# Shaping an antibody interface against 6-carboxy-5,6,7,8-tetrahydropterin synthase

The target is the bacterial enzyme 6-carboxy-5,6,7,8-tetrahydropterin synthase. The site is mostly β-strands and neighboring loops, and the binder is an antibody Fv. Nothing here is measured: all structures and effects on binding are computed predictions.

Target: MTVIHDATNTGGQIVRVTATYSFEAAHFLPKVPEGHKCRRLHGHNYRVDVTVAGGLDARGFVLDYAELDAVVQPIIDELDHRCLNDIPGLDNPTSEILALWLRDRIAKKAGAKPTIRVWETPRYLVEVA

Starting design: VH: QVQLVQSGAEVKKPGSSVKVSCKASGGSISSYAIHWVRQAPGQGLEWIGRIMPKFGVTNYNQKFKGRATITADKSTSTAYMELSSLRSEDTAVYYCAREKRRGPGILGYWGQGTLVTVSS VL: QIQLTQSPSSLSASVGDRVTITCSASSSVALFYWYQQKPGKAPKAWIYYASNLQSGVPSRFSGSGSGTDYTLTISSLQPEDFATYYCQQGSDSTWTFGGGTKVEIK

In silico complex, binder last:
Amino acid sequence: MTVIHDATNTGGQIVRVTATYSFEAAHFLPKVPEGHKCRRLHGHNYRVDVTVAGGLDARGFVLDYAELDAVVQPIIDELDHRCLNDIPGLDNPTSEILALWLRDRIAKKAGAKPTIRVWETPRYLVEVA
Amino acid sequence: QVQLVQSGAEVKKPGSSVKVSCKASGGSISSYAIHWVRQAPGQGLEWIGRIMPKFGVTNYNQKFKGRATITADKSTSTAYMELSSLRSEDTAVYYCAREKRRGPGILGYWGQGTLVTVSS
Amino acid sequence: QIQLTQSPSSLSASVGDRVTITCSASSSVALFYWYQQKPGKAPKAWIYYASNLQSGVPSRFSGSGSGTDYTLTISSLQPEDFATYYCQQGSDSTWTFGGGTKVEIK
Repeated sequence: MTVIHDATNTGGQIVRVTATYSFEAAHFLPKVPEGHKCRRLHGHNYRVDVTVAGGLDARGFVLDYAELDAVVQPIIDELDHRCLNDIPGLDNPTSEILALWLRDRIAKKAGAKPTIRVWETPRYLVEVA
Repeated sequence: QVQLVQSGAEVKKPGSSVKVSCKASGGSISSYAIHWVRQAPGQGLEWIGRIMPKFGVTNYNQKFKGRATITADKSTSTAYMELSSLRSEDTAVYYCAREKRRGPGILGYWGQGTLVTVSS
Repeated sequence: QIQLTQSPSSLSASVGDRVTITCSASSSVALFYWYQQKPGKAPKAWIYYASNLQSGVPSRFSGSGSGTDYTLTISSLQPEDFATYYCQQGSDSTWTFGGGTKVEIK
């Protein structure tokens, strides 16, 4: 992320900014045991938090939210209302693999690695940095 | 702008079935999940289930599993909800609803509602 | 399935009052929403991700909360805010609504 500033304006403090996204997609998990319910095509509502860390600029901002959305939203749109298994790199679309895929795609466009959090269910969160 | 137009009111006897339709205009249903929500007179909203028409994937409120069947016909841009073994407690307005494109998952488009009355 | 309990079930307040509605989940939720419904009408999307106002929602409305406990606040109640408000969770393949809070203007 080229918008990340060092921490000079904050006295060395790093500030984290998080944007929340969501999408609905279908998937199946081909590597779970036979008979497992997740082996069949099923749908989930995913929540994705994208966190960027940096110092504040002279105006007190870590980043421009519109620029972050311009990078992230198109990537979320690639997943939304799709079968994840049809997407390159998501042959086995566990929440862990999805989180890594998102991080790498966002980092490539943004020029810096964000922290990604994925909720596939209310009880479980996957975080990758 | 998308509009969801539902079939008309129905009066049913206990033990029978009802099938409510929901036609999308101004867009296809194949790109979005279609949800069904009911509201009994003087009562709150109750989610019945949803379908993702592109994949035929359905999810149901456990309360209705076994009695509710949600389907879609992509060629007519129409979703259906069928509820079987009707009881007087199933008397309600039945809504279809859709998530907005690029939205946060909130149901932004709602049909006008279909009153289903179950009486002897 | 996650149960949502709204409180109060109804309230009466005067124009200009601050109104607070609560919603408690039986277990933690990740995606949380509010809807407004006026008599005889379909519900309207109101607040998404617990705190973000839908386009066209007046700034006197706010939402907060995380995990299991959520609130909707109207800072200065107006006559057009007479409605029933519903919370809803959608963080899984199943959705649930709260029982609703009816707001009546005195």

Numbering is sequential along each chain, not by an antibody scheme. Binder residues are marked heavy-chain or light-chain, and unmarked residues belong to the target. Each design is made from the best so far, the incumbent.

## 1. Heavy-chain Tyr32Ser and Val57Gln

Heavy-chain Tyr32, in CDR-H1, rests against His81, while heavy-chain Val57, in CDR-H2, touches Leu41 and His42. Relative to the incumbent, this design is predicted to bind worse. It has no reliable pose, but lost aromatic packing or a polar amide beside Leu41 could be responsible.

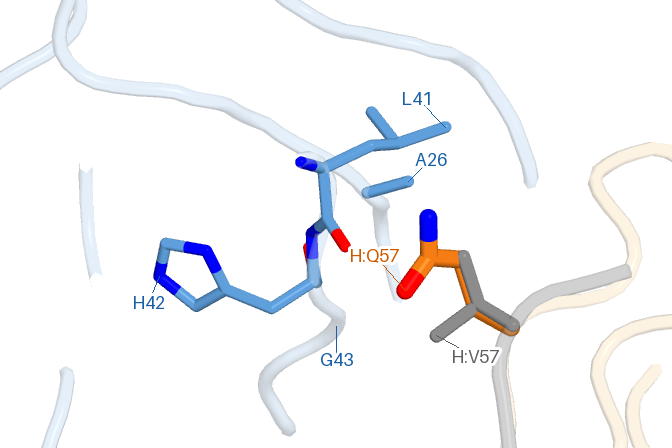
Heavy-chain Val57Gln is overlaid on the incumbent's pose, with the old side chain gray, the new one orange and target residues, including Leu41 and His42, blue. Only one of the repeated predictions is pictured each time, with dashes for its possible hydrogen bonds; a bond that most other predictions lack is treated as absent in the text.

## 2. Light-chain Ala30Asp

Light-chain Ala30, in CDR-L1, lies against Arg47 and Trp119, and its backbone hydrogen-bonds to Arg47. In this variant, the predicted interaction is weakened. The new contacts are uncertain. Although aspartate can pair with arginine, stripping water from a carboxylate beside Trp119 may cost more than the pairing returns.

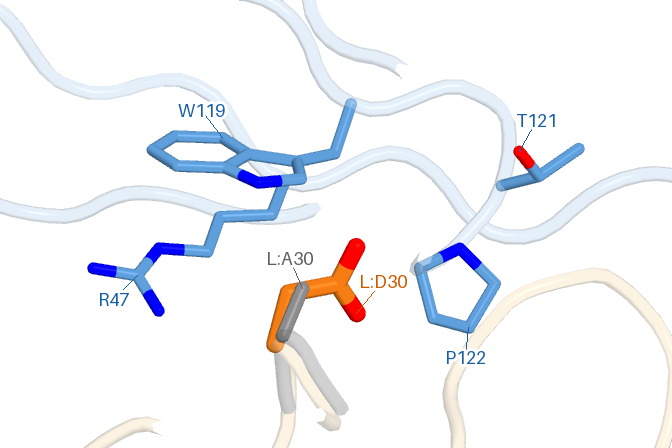
Light-chain Ala30Asp is shown with Arg47 and Trp119.

## 3. Heavy-chain Gly105Ser and light-chain Trp95Tyr

Heavy-chain Gly105, in CDR-H3, grazes Ser22, and light-chain Trp95, in CDR-L3, just reaches Asn45. Introduced into the incumbent, these edits produce essentially no net change in predicted binding and are not kept.

The serine hydrogen-bonds to Asn45, while the tyrosine touches Asn45 and hydrogen-bonds to Glu24. Elsewhere, heavy-chain Arg102 gains a salt bridge to Asp80, but heavy-chain Pro104 loses its backbone hydrogen bond to Ser22. New polar contacts replace bonds to water, which may explain the even balance.

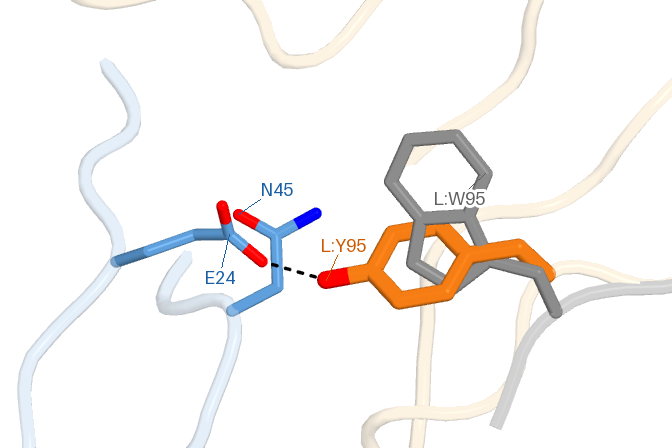
Light-chain Trp95Tyr is shown with Glu24 and Asn45.

## 4. Light-chain Tyr49Asn

Light-chain Tyr49, in CDR-L2, lies along Thr20, Tyr21 and Ser22, hydrogen-bonding to both the backbone and side chain of Ser22. Relative to the incumbent, the asparagine variant is expected to bind worse. Its placement is unresolved, but asparagine is likely too short to cover the strand and reach the same partners.

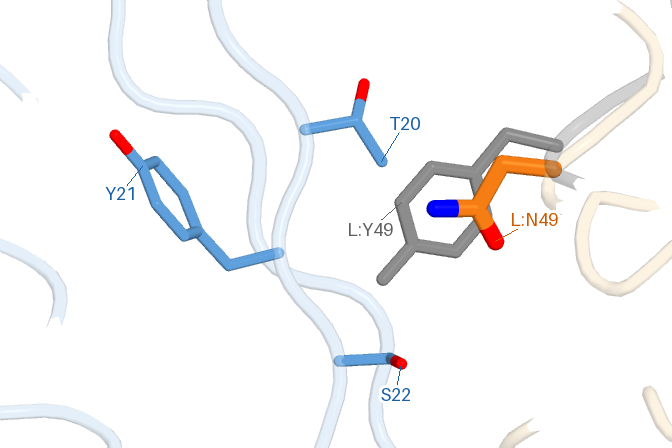
Light-chain Tyr49Asn is overlaid on the incumbent's pose beside Thr20, Tyr21 and Ser22.

## 5. Heavy-chain Val57Ala and light-chain Leu31Ile

Heavy-chain Val57 touches Leu41 and His42, and light-chain Leu31, in CDR-L1, meets Ser22 and Arg47. In this variant, the modelled interaction is weakened, and no dependable pose emerges. Alanine offers less nonpolar surface and isoleucine branches nearer the backbone, so either could loosen the fit.

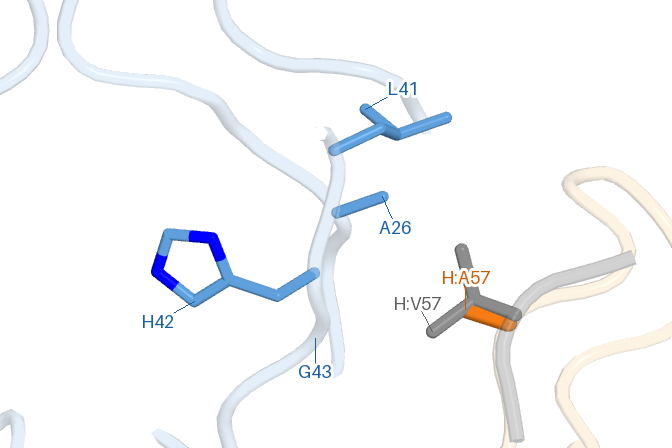
Heavy-chain Val57Ala is overlaid on the incumbent's pose near Leu41 and His42.

## 6. Heavy-chain Tyr32Arg and Phe55Tyr

Heavy-chain Tyr32 contacts His81, and heavy-chain Phe55, in CDR-H2, nestles against Ala26, His81, Arg82 and Cys83. Together, the edits produce a predicted loss in binding. The geometry is uncertain, but added positive charge near the loop bearing Arg82, or a hydroxyl buried without a partner, could be unfavorable.

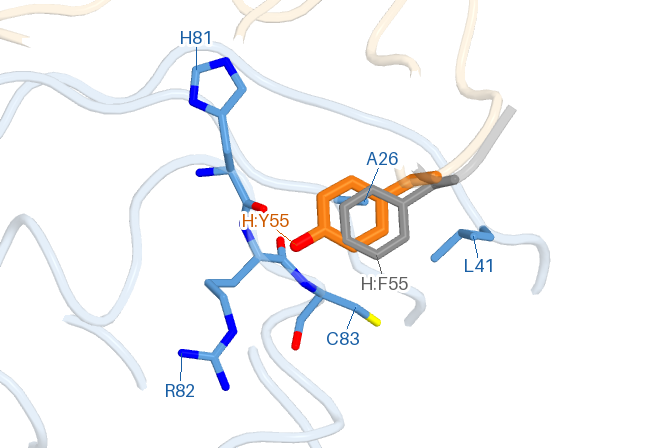
Heavy-chain Phe55Tyr is overlaid on the incumbent's pose among Ala26, His81, Arg82 and Cys83.

## 7. Heavy-chain Ala33Ser

Heavy-chain Ala33, in CDR-H1, hydrogen-bonds to His81 through its backbone. Relative to the incumbent, the serine variant is predicted to bind better, and it becomes the new incumbent. The backbone bond remains, and the added hydroxyl hydrogen-bonds to Glu24. The gain plausibly comes from giving that carboxylate another partner with very little added bulk.

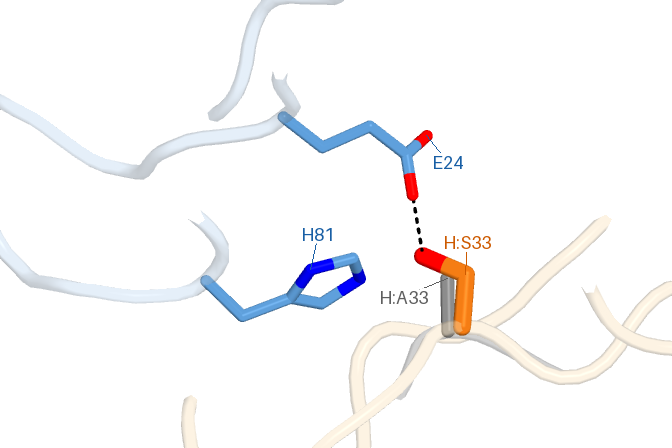
Heavy-chain Ala33Ser is shown with Glu24 and His81.

## 8. Heavy-chain Arg50Lys and Lys54Met

In CDR-H2, heavy-chain Arg50 forms a salt bridge with Glu24, while heavy-chain Lys54 sits near the similarly charged Arg82. In this variant, the predicted interaction is weakened.

The new lysine keeps the bridge and hydrogen-bonds to Asn45, and the methionine removes the charge conflict but only brushes His81. In CDR-H3, contacts form with Asp80 and Ser22, while a hydrogen bond to His81 and a salt bridge to Asp77 disappear. These mixed changes do not clearly explain the loss.

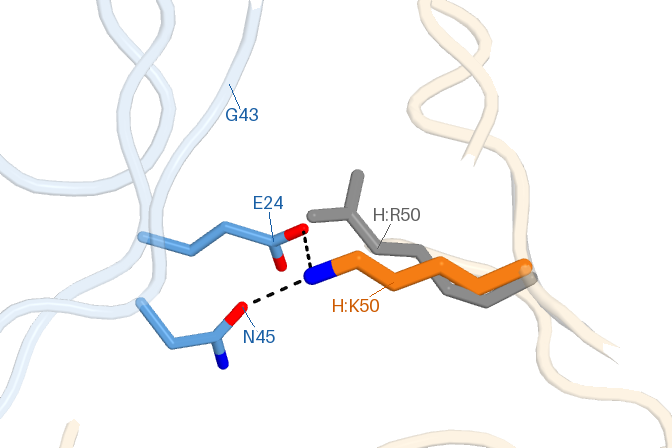
Heavy-chain Arg50Lys is shown with Glu24, Gly43 and Asn45.

## 9. Heavy-chain Ser31Met

Heavy-chain Ser31, in CDR-H1, makes only glancing contact with His81. Introduced into the incumbent, methionine produces a large predicted loss in binding. The variant cannot be placed reliably; perhaps a long side chain has no room beside this target loop.

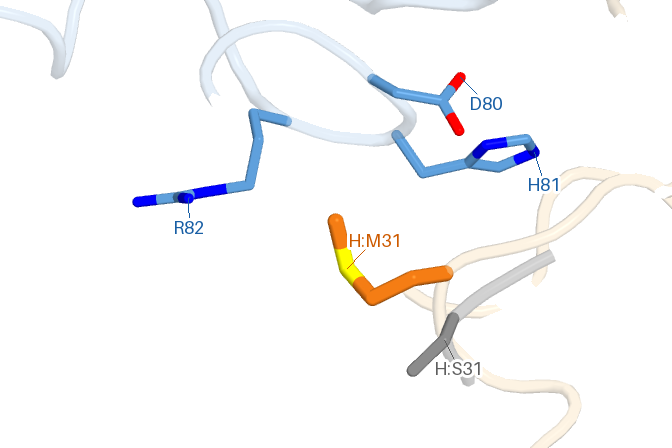
Heavy-chain Ser31Met is overlaid on the incumbent's pose beside Asp80, His81 and Arg82.

## 10. Heavy-chain Lys54His and light-chain Asp92Tyr

Heavy-chain Lys54 lies near Arg82, and light-chain Asp92, in CDR-L3, rests on Pro122. Relative to the incumbent, this design is predicted to bind far worse. Crowding near Pro122 is one possibility, but there is no trustworthy pose, and neither edit is tested alone.

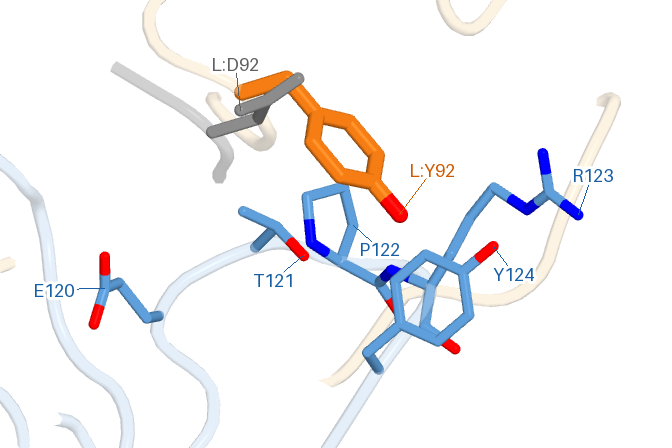
Light-chain Asp92Tyr is overlaid on the incumbent's pose near Thr121, Pro122 and Arg123.

## 11. Heavy-chain Met52Trp and light-chain Asp92Lys

Heavy-chain Met52, in CDR-H2, fits against Glu24, Ala25 and His81, while light-chain Asp92 touches Pro122. In this variant, the predicted interaction is greatly weakened, and the pose is unresolved. A rigid indole may not fit where flexible methionine does, and the light-chain charge reversal could also contribute.

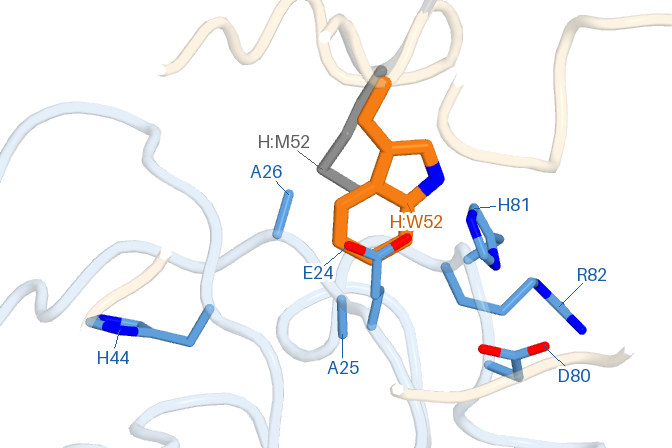
Heavy-chain Met52Trp is overlaid on the incumbent's pose among Glu24, Ala25 and His81.

## 12. Heavy-chain Phe55Glu and light-chain Gly90Gln

Heavy-chain Phe55 contacts Ala26, Leu41, His81, Arg82 and Cys83. The backbone of light-chain Gly90, in CDR-L3, hydrogen-bonds to Asn45. Introduced into the incumbent, the edits produce a large computed loss in binding. Without a credible pose, the reasons are tentative: glutamate may bury a charge against a partly nonpolar patch, and glutamine may be too long.

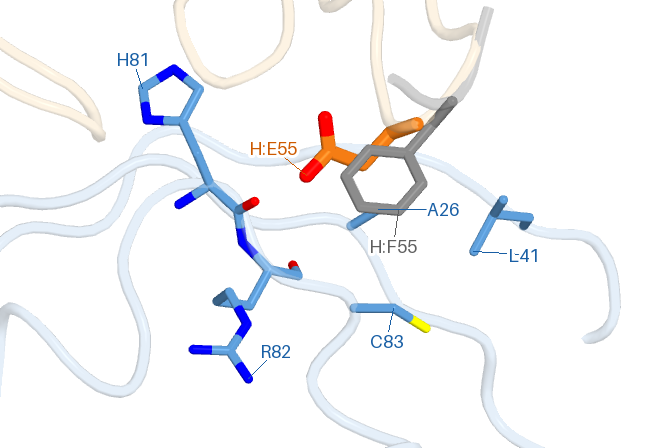
Heavy-chain Phe55Glu is overlaid on the incumbent's pose among Ala26, Leu41, Arg82 and Cys83.

## 13. Heavy-chain Gly105Leu and light-chain Gly90Asn

Heavy-chain Gly105 scarcely reaches Ser22, and light-chain Gly90 makes its backbone hydrogen bond to Asn45. Relative to the incumbent, this design is expected to bind better, and both edits are carried forward.

The leucine spreads over Ser22, Phe23, Glu24 and Asn45, while the asparagine preserves the backbone bond. Heavy-chain Glu99 loses both an unfavorable approach to Asp80 and a hydrogen bond to His81, and heavy-chain Pro104 loses its bond to Ser22. Filling space over the strands is a plausible benefit, although the two edits are not separated.

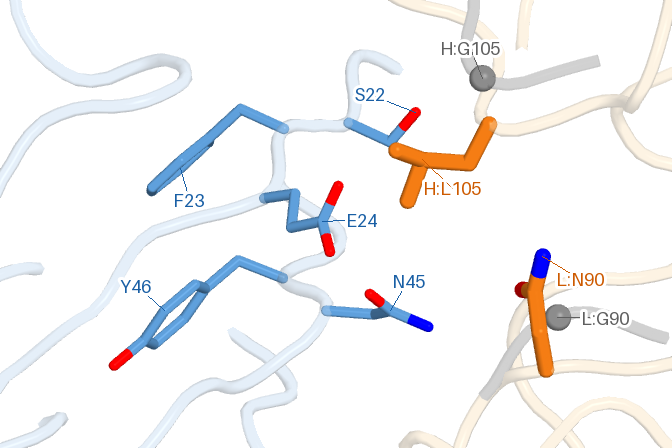
Heavy-chain Gly105Leu and light-chain Gly90Asn are shown with Ser22, Phe23, Glu24 and Asn45.

## 14. Light-chain Ser91Arg and Ser93Gly

In CDR-L3, light-chain Ser91 touches Pro122, and light-chain Ser93 hydrogen-bonds to the backbone of Asn45. In this variant, the modelled interaction is weakened.

The arginine lies against Trp119, Thr121 and Pro122 and hydrogen-bonds to the backbones of Thr121 and Tyr124. However, the glycine gives up the bond to Asn45, and heavy-chain Leu105 loses its packing there. The hold on Asn45 may matter more than the added contacts.

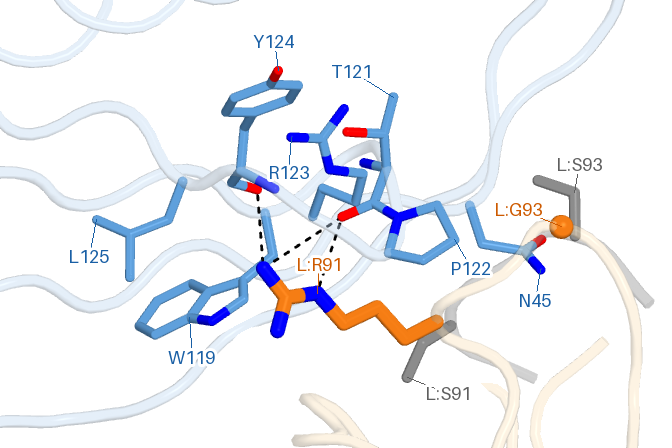
Light-chain Ser91Arg and Ser93Gly are shown with Asn45, Trp119, Thr121, Pro122 and Tyr124.

## 15. Heavy-chain Phe55Val and light-chain Ser93Asp

Heavy-chain Phe55 spans Ala26, Leu41 and His81 through Cys83, while light-chain Ser93 bonds to the Asn45 backbone. Introduced into the incumbent, the edits produce a predicted gain in binding, and both are kept.

The valine still contacts Ala26, Arg82 and Cys83. The aspartate retains the Asn45 bond and adds packing and a hydrogen bond with His44. Hydrogen bonds also appear from heavy-chain Ser33 to His81 and from heavy-chain Arg50 to Asn45. This richer polar network may explain the gain, though neither edit can be credited alone.

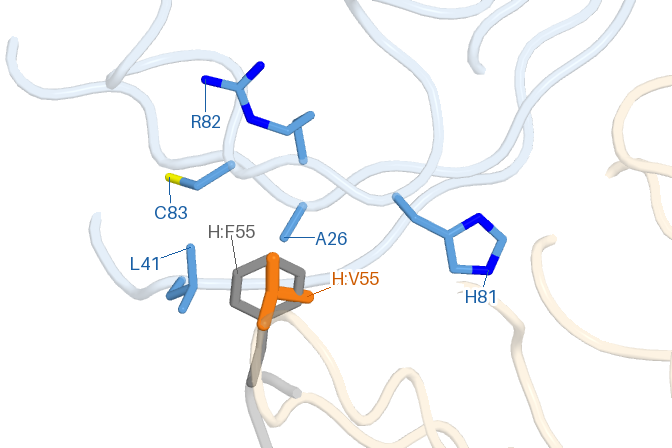
Heavy-chain Phe55Val is shown with Ala26, Leu41, His81, Arg82 and Cys83.

## What the target wants from a binder

Design 15 is the overall best, combining heavy-chain Ala33Ser, Phe55Val and Gly105Leu with light-chain Gly90Asn and Ser93Asp. It is predicted to bind far better than the start, with moderate confidence in the modelled interface.

Final design: VH: QVQLVQSGAEVKKPGSSVKVSCKASGGSISSYSIHWVRQAPGQGLEWIGRIMPKVGVTNYNQKFKGRATITADKSTSTAYMELSSLRSEDTAVYYCAREKRRGPLILGYWGQGTLVTVSS VL: QIQLTQSPSSLSASVGDRVTITCSASSSVALFYWYQQKPGKAPKAWIYYASNLQSGVPSRFSGSGSGTDYTLTISSLQPEDFATYYCQQNSDDTWTFGGGTKVEIK

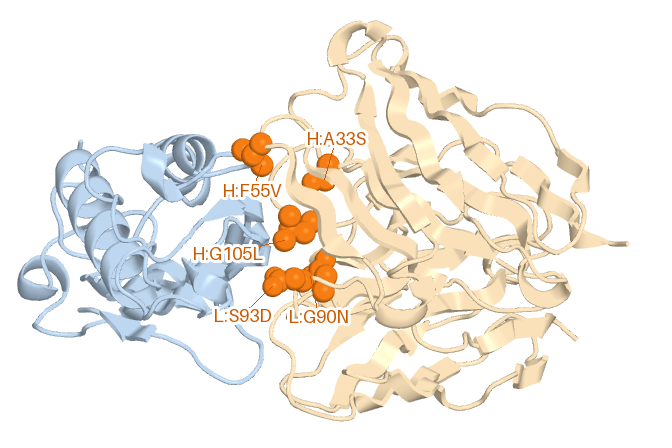
The final complex shows the target in pale blue and the binder in pale orange, with side chains that differ from the start as orange spheres.

The predictions favor polar partners for Glu24, His44, Asn45 and His81: serine at heavy-chain 33, arginine at heavy-chain 50 and aspartate at light-chain 93, alongside the backbone bond from light-chain Asn90. Around these, they favor aliphatic packing from heavy-chain Met52, Val55, Val57 and Leu105. Light-chain Tyr49 supplies both a ring and a hydroxyl at Ser22, while small, uncharged light-chain Ala30 suits Arg47 and Trp119.

Single edits argue against a long side chain at heavy-chain 31, an acid at light-chain 30 and a short replacement at light-chain 49. Paired edits caution, less directly, against polar groups at heavy-chain 55 and 57, extra bulk at heavy-chain 52 or light-chain 92, and giving up contacts with Asn45. More contacts do not by themselves mean better predicted binding.